Minibinder substitutions against a metal-sensitive transcriptional regulator

The binder covered a largely helical surface of a metal-sensitive transcriptional regulator from an Actinomycetota bacterium, where polar and charged side chains lay beside a hydrophobic stretch. All structures and binding changes were computed, and none was measured in the lab.

Target sequence: MVFREPEVPPMQTSEETKKAQVNRLRRIEGQVRGLQRLIEDDNDCVDVLTQVSATTRALESFAIQLVEQHLQACVREASQDGVDPEAKVMEITAAIARLVRS

Starting binder, two helices and 82 residues: SEIKKKLEILKEAVEELMKKIEKAMEEIDKKIKKLESSKGKKDKEIKEEIFKLRIAKRKLRLKYRLFKIILKFIEILLKIAQ

Computed backbone of the complex, before any changes:
């Protein structure tokens, strides 16, 4: 007997996407905890700044992934019957504008 | 179609923004190179300016990466709209 995939219309559920996002943030939280230990252990400034840089890059990559996942959802919605593609273009533009301002 | 036309306008806007970012990053690189060539007169102020320029470039690079992803999805939407 073969386990059957869920028949939910979206091929990837929003719960699966949220779980992946939280797991990535947990890894970044671990990087911040590592910074705390470096400070507590009186590690060299260069080592601390190196870890700060790595943590910053991880957060930037997470933000990029968030935008990509949002755009994927917009593409899927735009492909559905009864959806106004013009409204989706405007939604994507609004999301871009918000991200650029932040 | 109407949606295809709007997507093409959005694509052109994103491409224009990416070109402006590329030019801005090139200008920052030129400024850093000029400051580094004056190392015979090194002081704290020159190092601080280079640091600020590197931060500004990093922010621009992040925006460039974002627009590159957006452009990718606009291309996908254009294929669907055909």
């Amino acid at each position: 007997m073969v386990f059957r995939e869920p028949e939910v219309p979206p091929m990837q559920t929003s719960e699966e996407t949220k779980k992946a996002q939280v797991n990535r943030l947990r890894r970044i939280e671990g990087q911040v905890r590592g910074l705390q230990r470096l400070i507590e252990d009186d590690n060299d400034c260069v080592d601390v700044l190196t870890q700060v840089s790595a943590t910053t890059r991880a957060l930037e990559s997470f933000a990029i992934q968030l935008v990509e996942q949002h755009l994927q959802a917009c593409v899927r919605e735009a492909s559905q019957d009864g959806v106004d593609p013009e409204a989706k273009v405007m939604e994507i533009t609004a999301a871009i504008a918000r991200l650029v301002r932040s | 179609s109407e949606i295809k036309k709007k997507l093409e306008i959005l694509k052109e806007a994103v491409e224009e923004l990416m070109k402006k970012i590329e030019k801005a990053m090139e200008e920052i690189d030129k400024k850093i190179k000029k400051l580094e060539s004056s190392k015979g007169k090194k002081d704290k102020e020159i190092k601080e300016e280079i640091f600020k320029l590197r931060i500004a470039k990093r922010k621009l690079r992040l925006k460039y990466r974002l627009f590159k992803i957006i452009l990718k999805f606009i291309e996908i939407l254009l294929k669907i709209a055909q």

Each trial placed substitutions in the template, the best binder up to that point, and was compared with it.

Trial 1. When p.Arg58Gln and p.Leu62Phe were introduced, the predicted complex was tighter. Binder Arg58 had formed a salt bridge with target Glu60 but sat near the like-charged Arg57. Neutral glutamine removed that likely repulsion and hydrogen-bonded to target Ser53. Binder Phe62 kept leucine's contacts with target Glu60 and Ile64 and added Ala63. Either could have helped, and both entered the template.

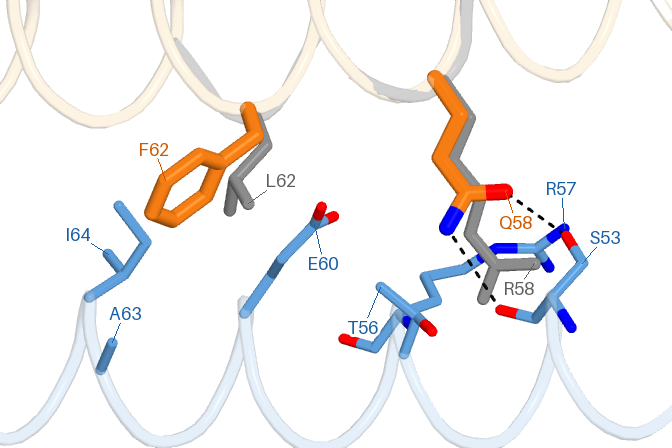
Substitutions p.Arg58Gln and p.Leu62Phe near target Ser53, Arg57, Glu60 and Ile64, with the old binder overlaid on the new pose, old side chains gray, new ones orange and target residues blue. Only one of the repeated predictions is pictured each time, with dashes for its possible hydrogen bonds; a bond that most other predictions lack is treated as absent in the text.

Trial 2. With p.Ile9Ala and p.Ala81Leu, binding was expected to increase. Binder position 9 made no steady target contact in either form. Near the end of the second helix, Leu81 reached target Val89 where alanine had not, plausibly extending the hydrophobic interface. Both were kept.

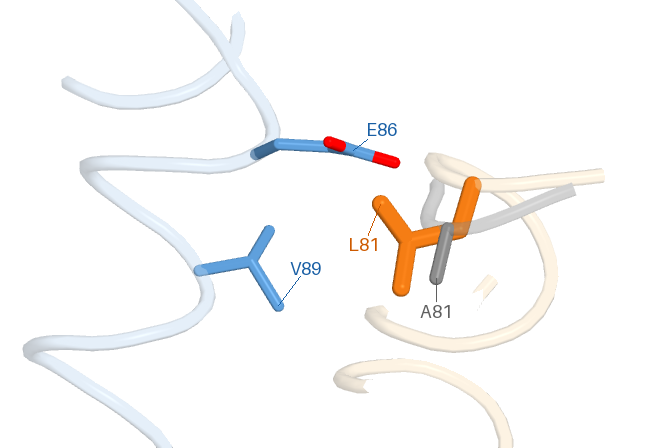
Substitution p.Ala81Leu beside target Glu86 and Val89.

Trial 3. Substitutions p.Glu48Leu and p.Phe73Ser made the binder bind about the same, as modelled. Binder position 48 stayed off the interface. Its Phe73 had rested against target Glu68, Leu71, Gln72 and Val75, whereas serine only grazed the surface, and the salt bridge from binder Lys72 to target Glu68 disappeared. The contacts did not explain why these losses were tolerated. The template stayed.

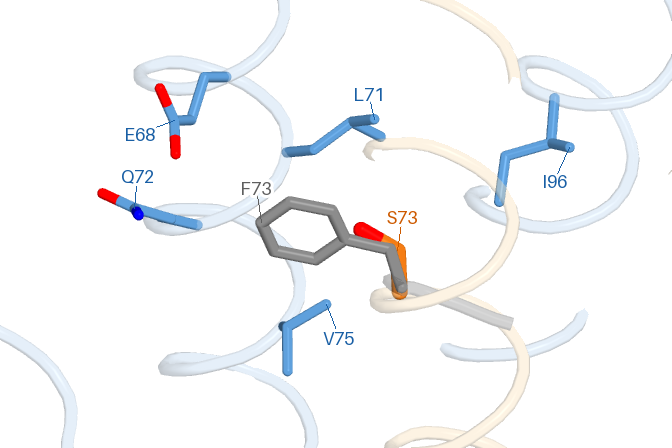
Substitution p.Phe73Ser with target Glu68, Leu71, Gln72 and Val75.

Trial 4. Predicted affinity following p.Ile3Lys and p.Phe73Gln decreased sharply. In the first helix, binder Ile3 had touched target Glu86, Met90 and Thr93, but lysine retained only Glu86. Binder Gln73 held target Leu71 and Val75, and the Lys72 salt bridge broke again. Since serine had been tolerated at 73, losing the ring alone seemed an insufficient explanation. Neither was kept.

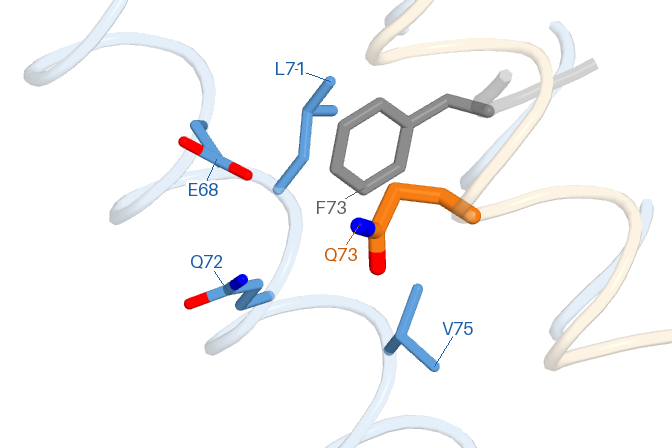
Substitution p.Phe73Gln with target Glu68, Leu71, Gln72 and Val75.

Trial 5. When p.Ile3Tyr and p.Ile80Val were introduced, the modelled complex was weaker. Binder Tyr3 touched target Glu86 and Met90 but lost Thr93, perhaps because the ring fitted poorly. Shortening binder Ile80 reduced its faint contacts to target Val89 alone, and binder Arg65 left target Ile64. The template was unchanged.

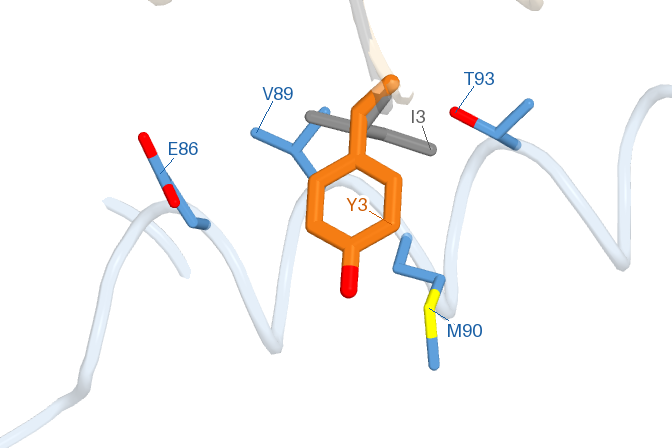
Substitution p.Ile3Tyr among target Glu86, Val89, Met90 and Thr93.

Trial 6. For the variant with p.Ile3Ala and p.Glu48Leu, binding was expected to rise. Binder Ala3 also gave up target Thr93, but kept Met90 and hydrogen-bonded through its backbone to Glu86. Nearby, binder Ser1 bonded to target Glu86, while Glu2 and Lys6 met target Met90. The small side chain probably let the helix tip settle closer, although binder Leu48, still without steady contact, could not be ruled out as a contributor. Both were carried forward.

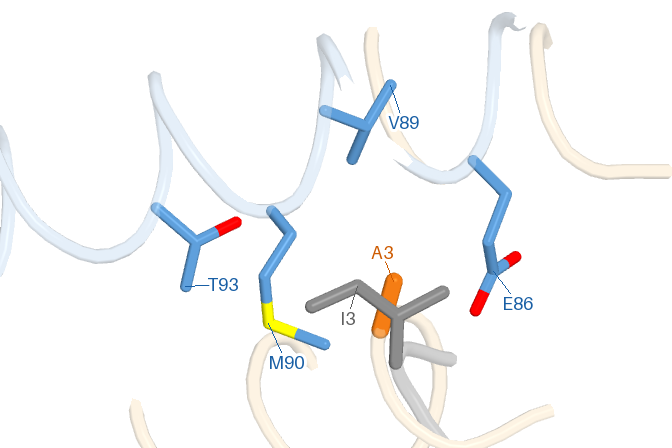
Substitution p.Ile3Ala among target Glu86, Val89, Met90 and Thr93.

Trial 7. Substitutions p.Glu2Asp and p.Phe73Leu made the binder bind far worse in the prediction. Binder Asp2 touched target Met90 as glutamate had. Binder Leu73 kept target Leu71 and gained Ile96, but abandoned Glu68, Gln72 and Val75. The Lys72 salt bridge went, as did the contact of binder Ile70 with target Ile96. Given the serine result, these losses did not clearly explain so large a drop. Both were discarded.

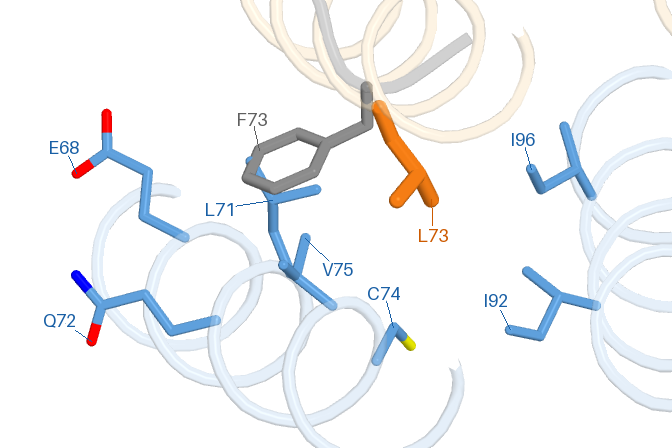
Substitution p.Phe73Leu with target Glu68, Leu71, Val75 and Ile96.

Trial 8. Computed affinity following p.Phe51Trp, p.Ile55Met and p.Leu77Phe increased. Binder Trp51 preserved the contact with target Leu49 and, having a ring NH that phenylalanine lacks, could hydrogen-bond to the Leu49 backbone and Ser53. Binder Met55 lay against target Ser53 and Thr56, where isoleucine had only brushed Ser53. Binder Phe77 added target Cys74 and Val75 to leucine's Val89 and Ile92. Fuller packing probably outweighed a lost bond from binder Gln58 to target Ser53. All three joined the template, their separate effects unresolved.

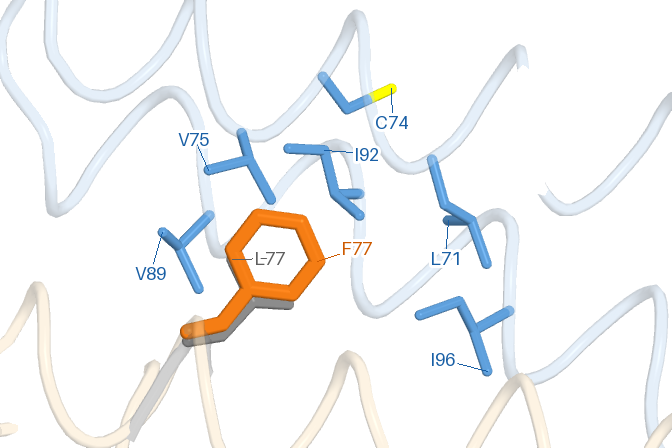
Substitution p.Leu77Phe among target Cys74, Val75, Val89 and Ile92.

Trial 9. When p.Ile69His and p.Phe77Val were introduced, the predicted complex was weaker. Binder position 69 shifted from target Glu68 to Ile64. Binder Val77 retained target Val89 and Ile92 but lost Cys74 and Val75, suggesting that this hydrophobic patch suited a larger residue, though histidine may have shared the cost. The template stayed.

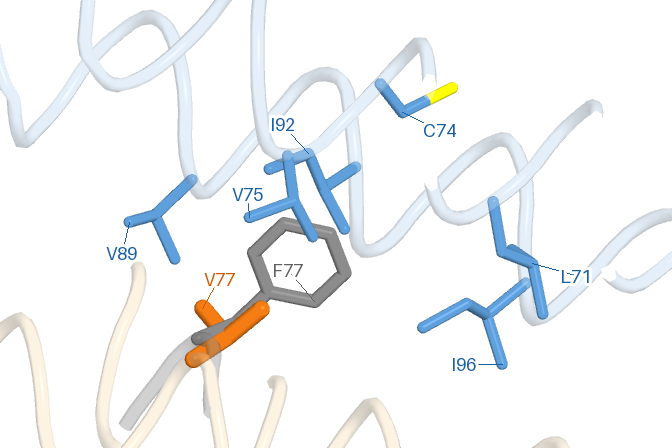
Substitution p.Phe77Val among target Cys74, Val75, Val89 and Ile92.

Trial 10. With p.Lys44Gln and p.Ile69Val, binding was expected to stay level. Binder position 44 exchanged a salt bridge with target Asp44 for a hydrogen bond, and binder Val69 still touched target Glu68. Binder Leu66 lost target Ile64 without evident cost. Neither substitution was adopted.

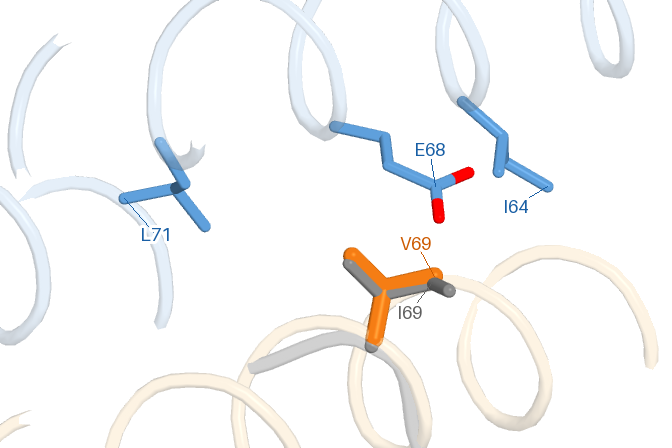
Substitution p.Ile69Val near target Ile64, Glu68 and Leu71.

Trial 11. Substitutions p.Glu16Ala and p.Ile69Val left modelled binding much as before. Binder position 16 had no steady target contact either way, and valine at 69 again replaced isoleucine against target Glu68, suggesting that the extra carbon mattered little. The template was retained.

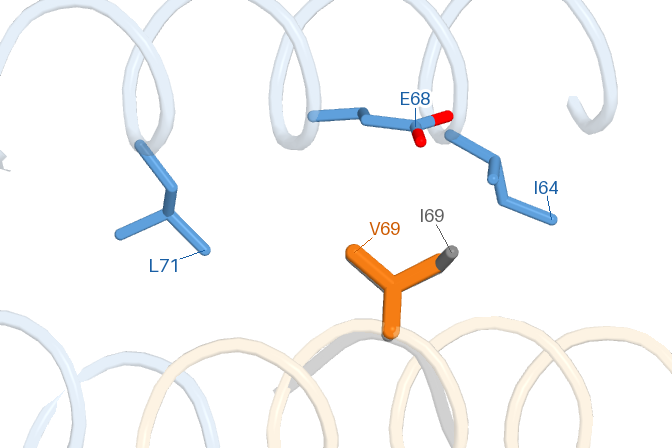
Substitution p.Ile69Val beside target Ile64, Glu68 and Leu71.

Trial 12. Predicted affinity following p.Ala13Glu and p.Phe67Lys was maintained. Binder Glu13 reached target Val100 and formed a salt bridge with Arg101, where alanine had made no steady contact. Binder Lys67 traded hydrophobic contact with target Val100 for a bond to its backbone. Near the target's C-terminus, water may have competed for such polar partners. Neither was kept.

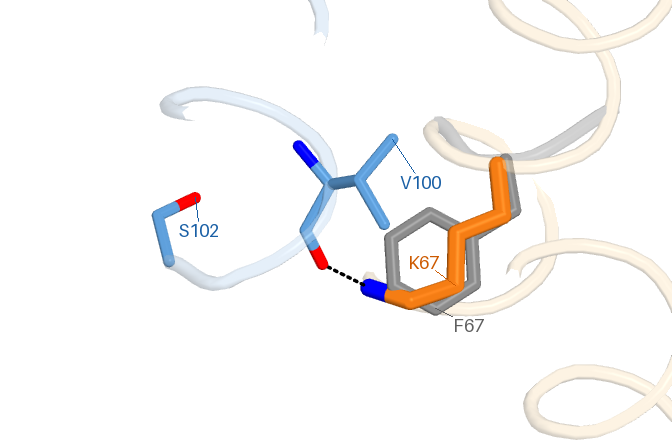
Substitution p.Phe67Lys near target Val100 and Ser102.

Trial 13. When p.Ala13Glu and p.Leu17Arg were introduced, the computed complex was about as tight. Binder Glu13 again paired with target Arg101. Binder Arg17 leaned on target Val100 and bonded to its backbone, where leucine had made only glancing contact. These additions brought no evident benefit, and the template stayed.

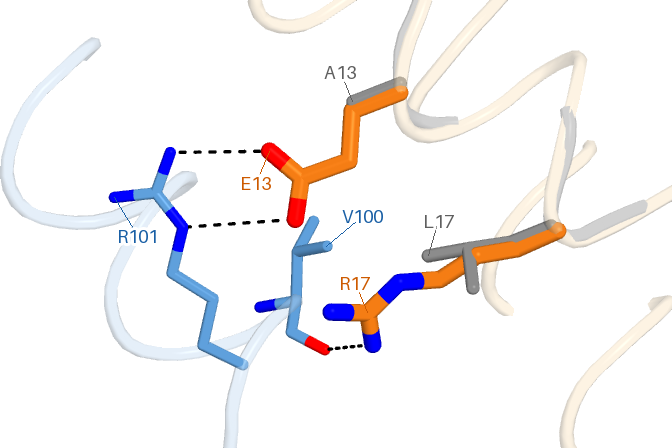
Substitutions p.Leu17Arg and p.Ala13Glu near target Val100 and Arg101.

Trial 14. For the variant with p.Leu17Arg and p.Ile69Val, binding was expected to hold steady. Binder Arg17 repeated its bond to the target Val100 backbone, and binder Val69 preserved the contact with target Glu68. Both positions appeared tolerant, and neither substitution was carried forward.

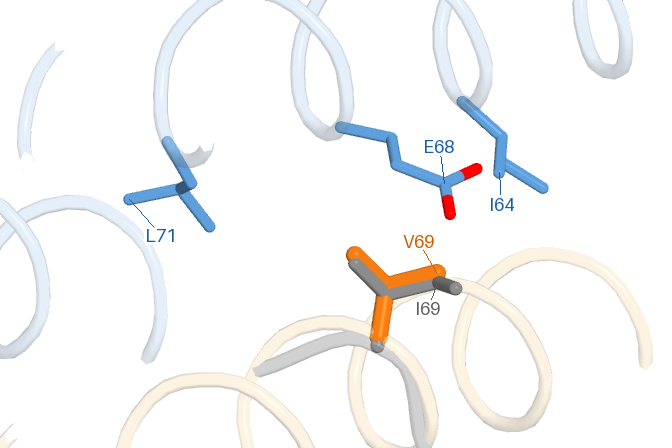
Substitution p.Ile69Val with target Ile64, Glu68 and Leu71.

Trial 15. Substitutions p.Ile69Val, p.Ile70Val and p.Phe73Ser made no clear difference to predicted binding. Binder Val69 kept target Glu68, but Val70 only skimmed target Ile96 and Leu99, which isoleucine had contacted firmly. Binder Ser73 held just target Leu71, and the Lys72 salt bridge was lost. The contacts again left this tolerance unexplained. The template stayed.

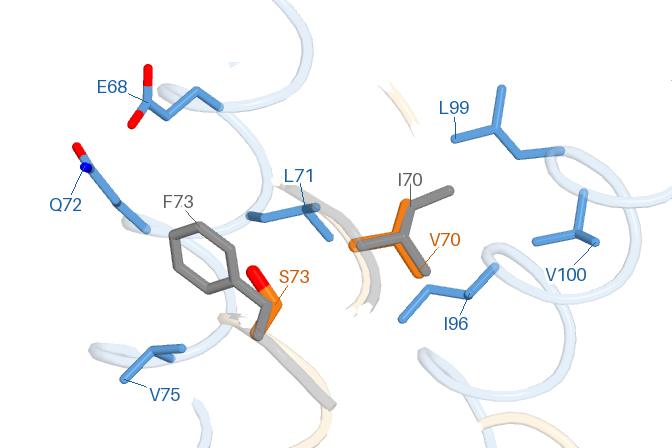
Substitutions p.Phe73Ser and p.Ile70Val near target Leu71, Val75, Ile96 and Leu99.

Trial 16. Modelled affinity following p.Lys44Gln and p.Phe67Lys was essentially maintained. Binder Gln44 hydrogen-bonded to target Asp44 in place of the salt bridge, and binder Lys67 again swapped packing for a bond to the target Val100 backbone. Neither the charge at 44 nor the ring at 67 seemed essential. Neither substitution was adopted.

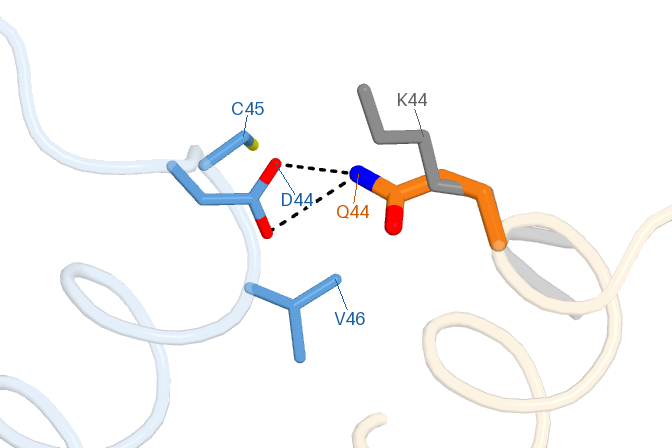
Substitution p.Lys44Gln near target Asp44, Cys45 and Val46.

Trial 17. When p.Glu2Tyr, p.Phe62Met and p.Leu81Ala were introduced, the predicted complex was weaker. Binder Tyr2 kept target Met90, but the hydrogen bonds from binder residues 1–3 to target Glu86 vanished. Binder Met62 lost target Ala63, and binder Ala81 lost target Pro85 and hardly reached Val89. Any of these losses could have contributed, and none of the substitutions was kept.

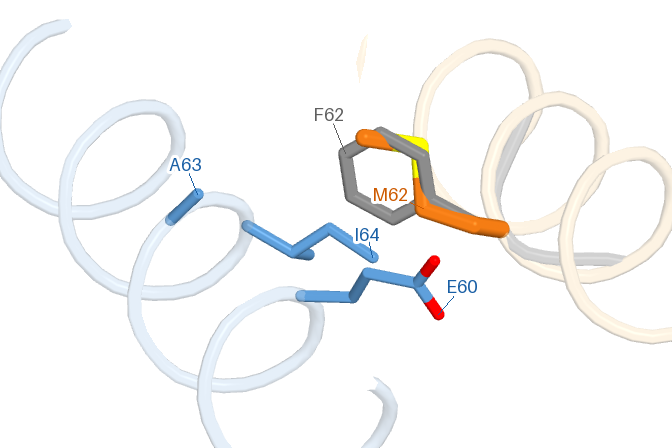
Substitution p.Phe62Met beside target Glu60, Ala63 and Ile64.

The best design was the template established in trial 8, which combined the substitutions of trials 1, 2, 6 and 8. It had a confidently modelled interface and was predicted to bind far better than the starting binder.

Final sequence: SEAKKKLEALKEAVEELMKKIEKAMEEIDKKIKKLESSKGKKDKEIKLEIWKLRMAKQKLRFKYRLFKIILKFIEIFLKILQ

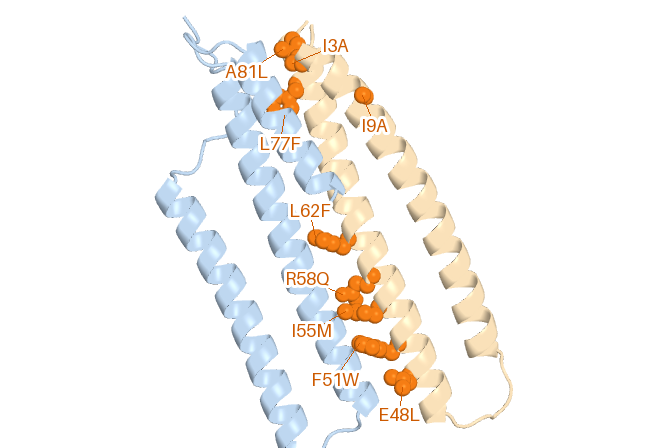
The final complex, with the target pale blue, the binder pale orange and side chains differing from the start as orange spheres.

The predictions favored large hydrophobic side chains along the binder's second helix: Phe62 over target Ala63 and Ile64, Phe77 among target Cys74, Val75, Val89 and Ile92, and Leu81 against target Pro85 and Val89. Around target Leu49 to Arg57, they favored uncharged residues able to pack or hydrogen-bond, namely binder Trp51, Met55 and Gln58. At the first helix's tip, they favored a small residue at binder position 3, with the nearby backbone bonded to target Glu86. These preferences were all inferred from combined substitutions.

Extra polar contacts with target Val100 and Arg101 brought no predicted gain. Disfavored combinations included those with lysine or tyrosine at binder position 3, replacements for Glu2, or smaller residues at 62, 77 and 81. Binder position 73 remained ambiguous: serine was tolerated, but glutamine and leucine accompanied large predicted losses, leaving phenylalanine the cautious choice.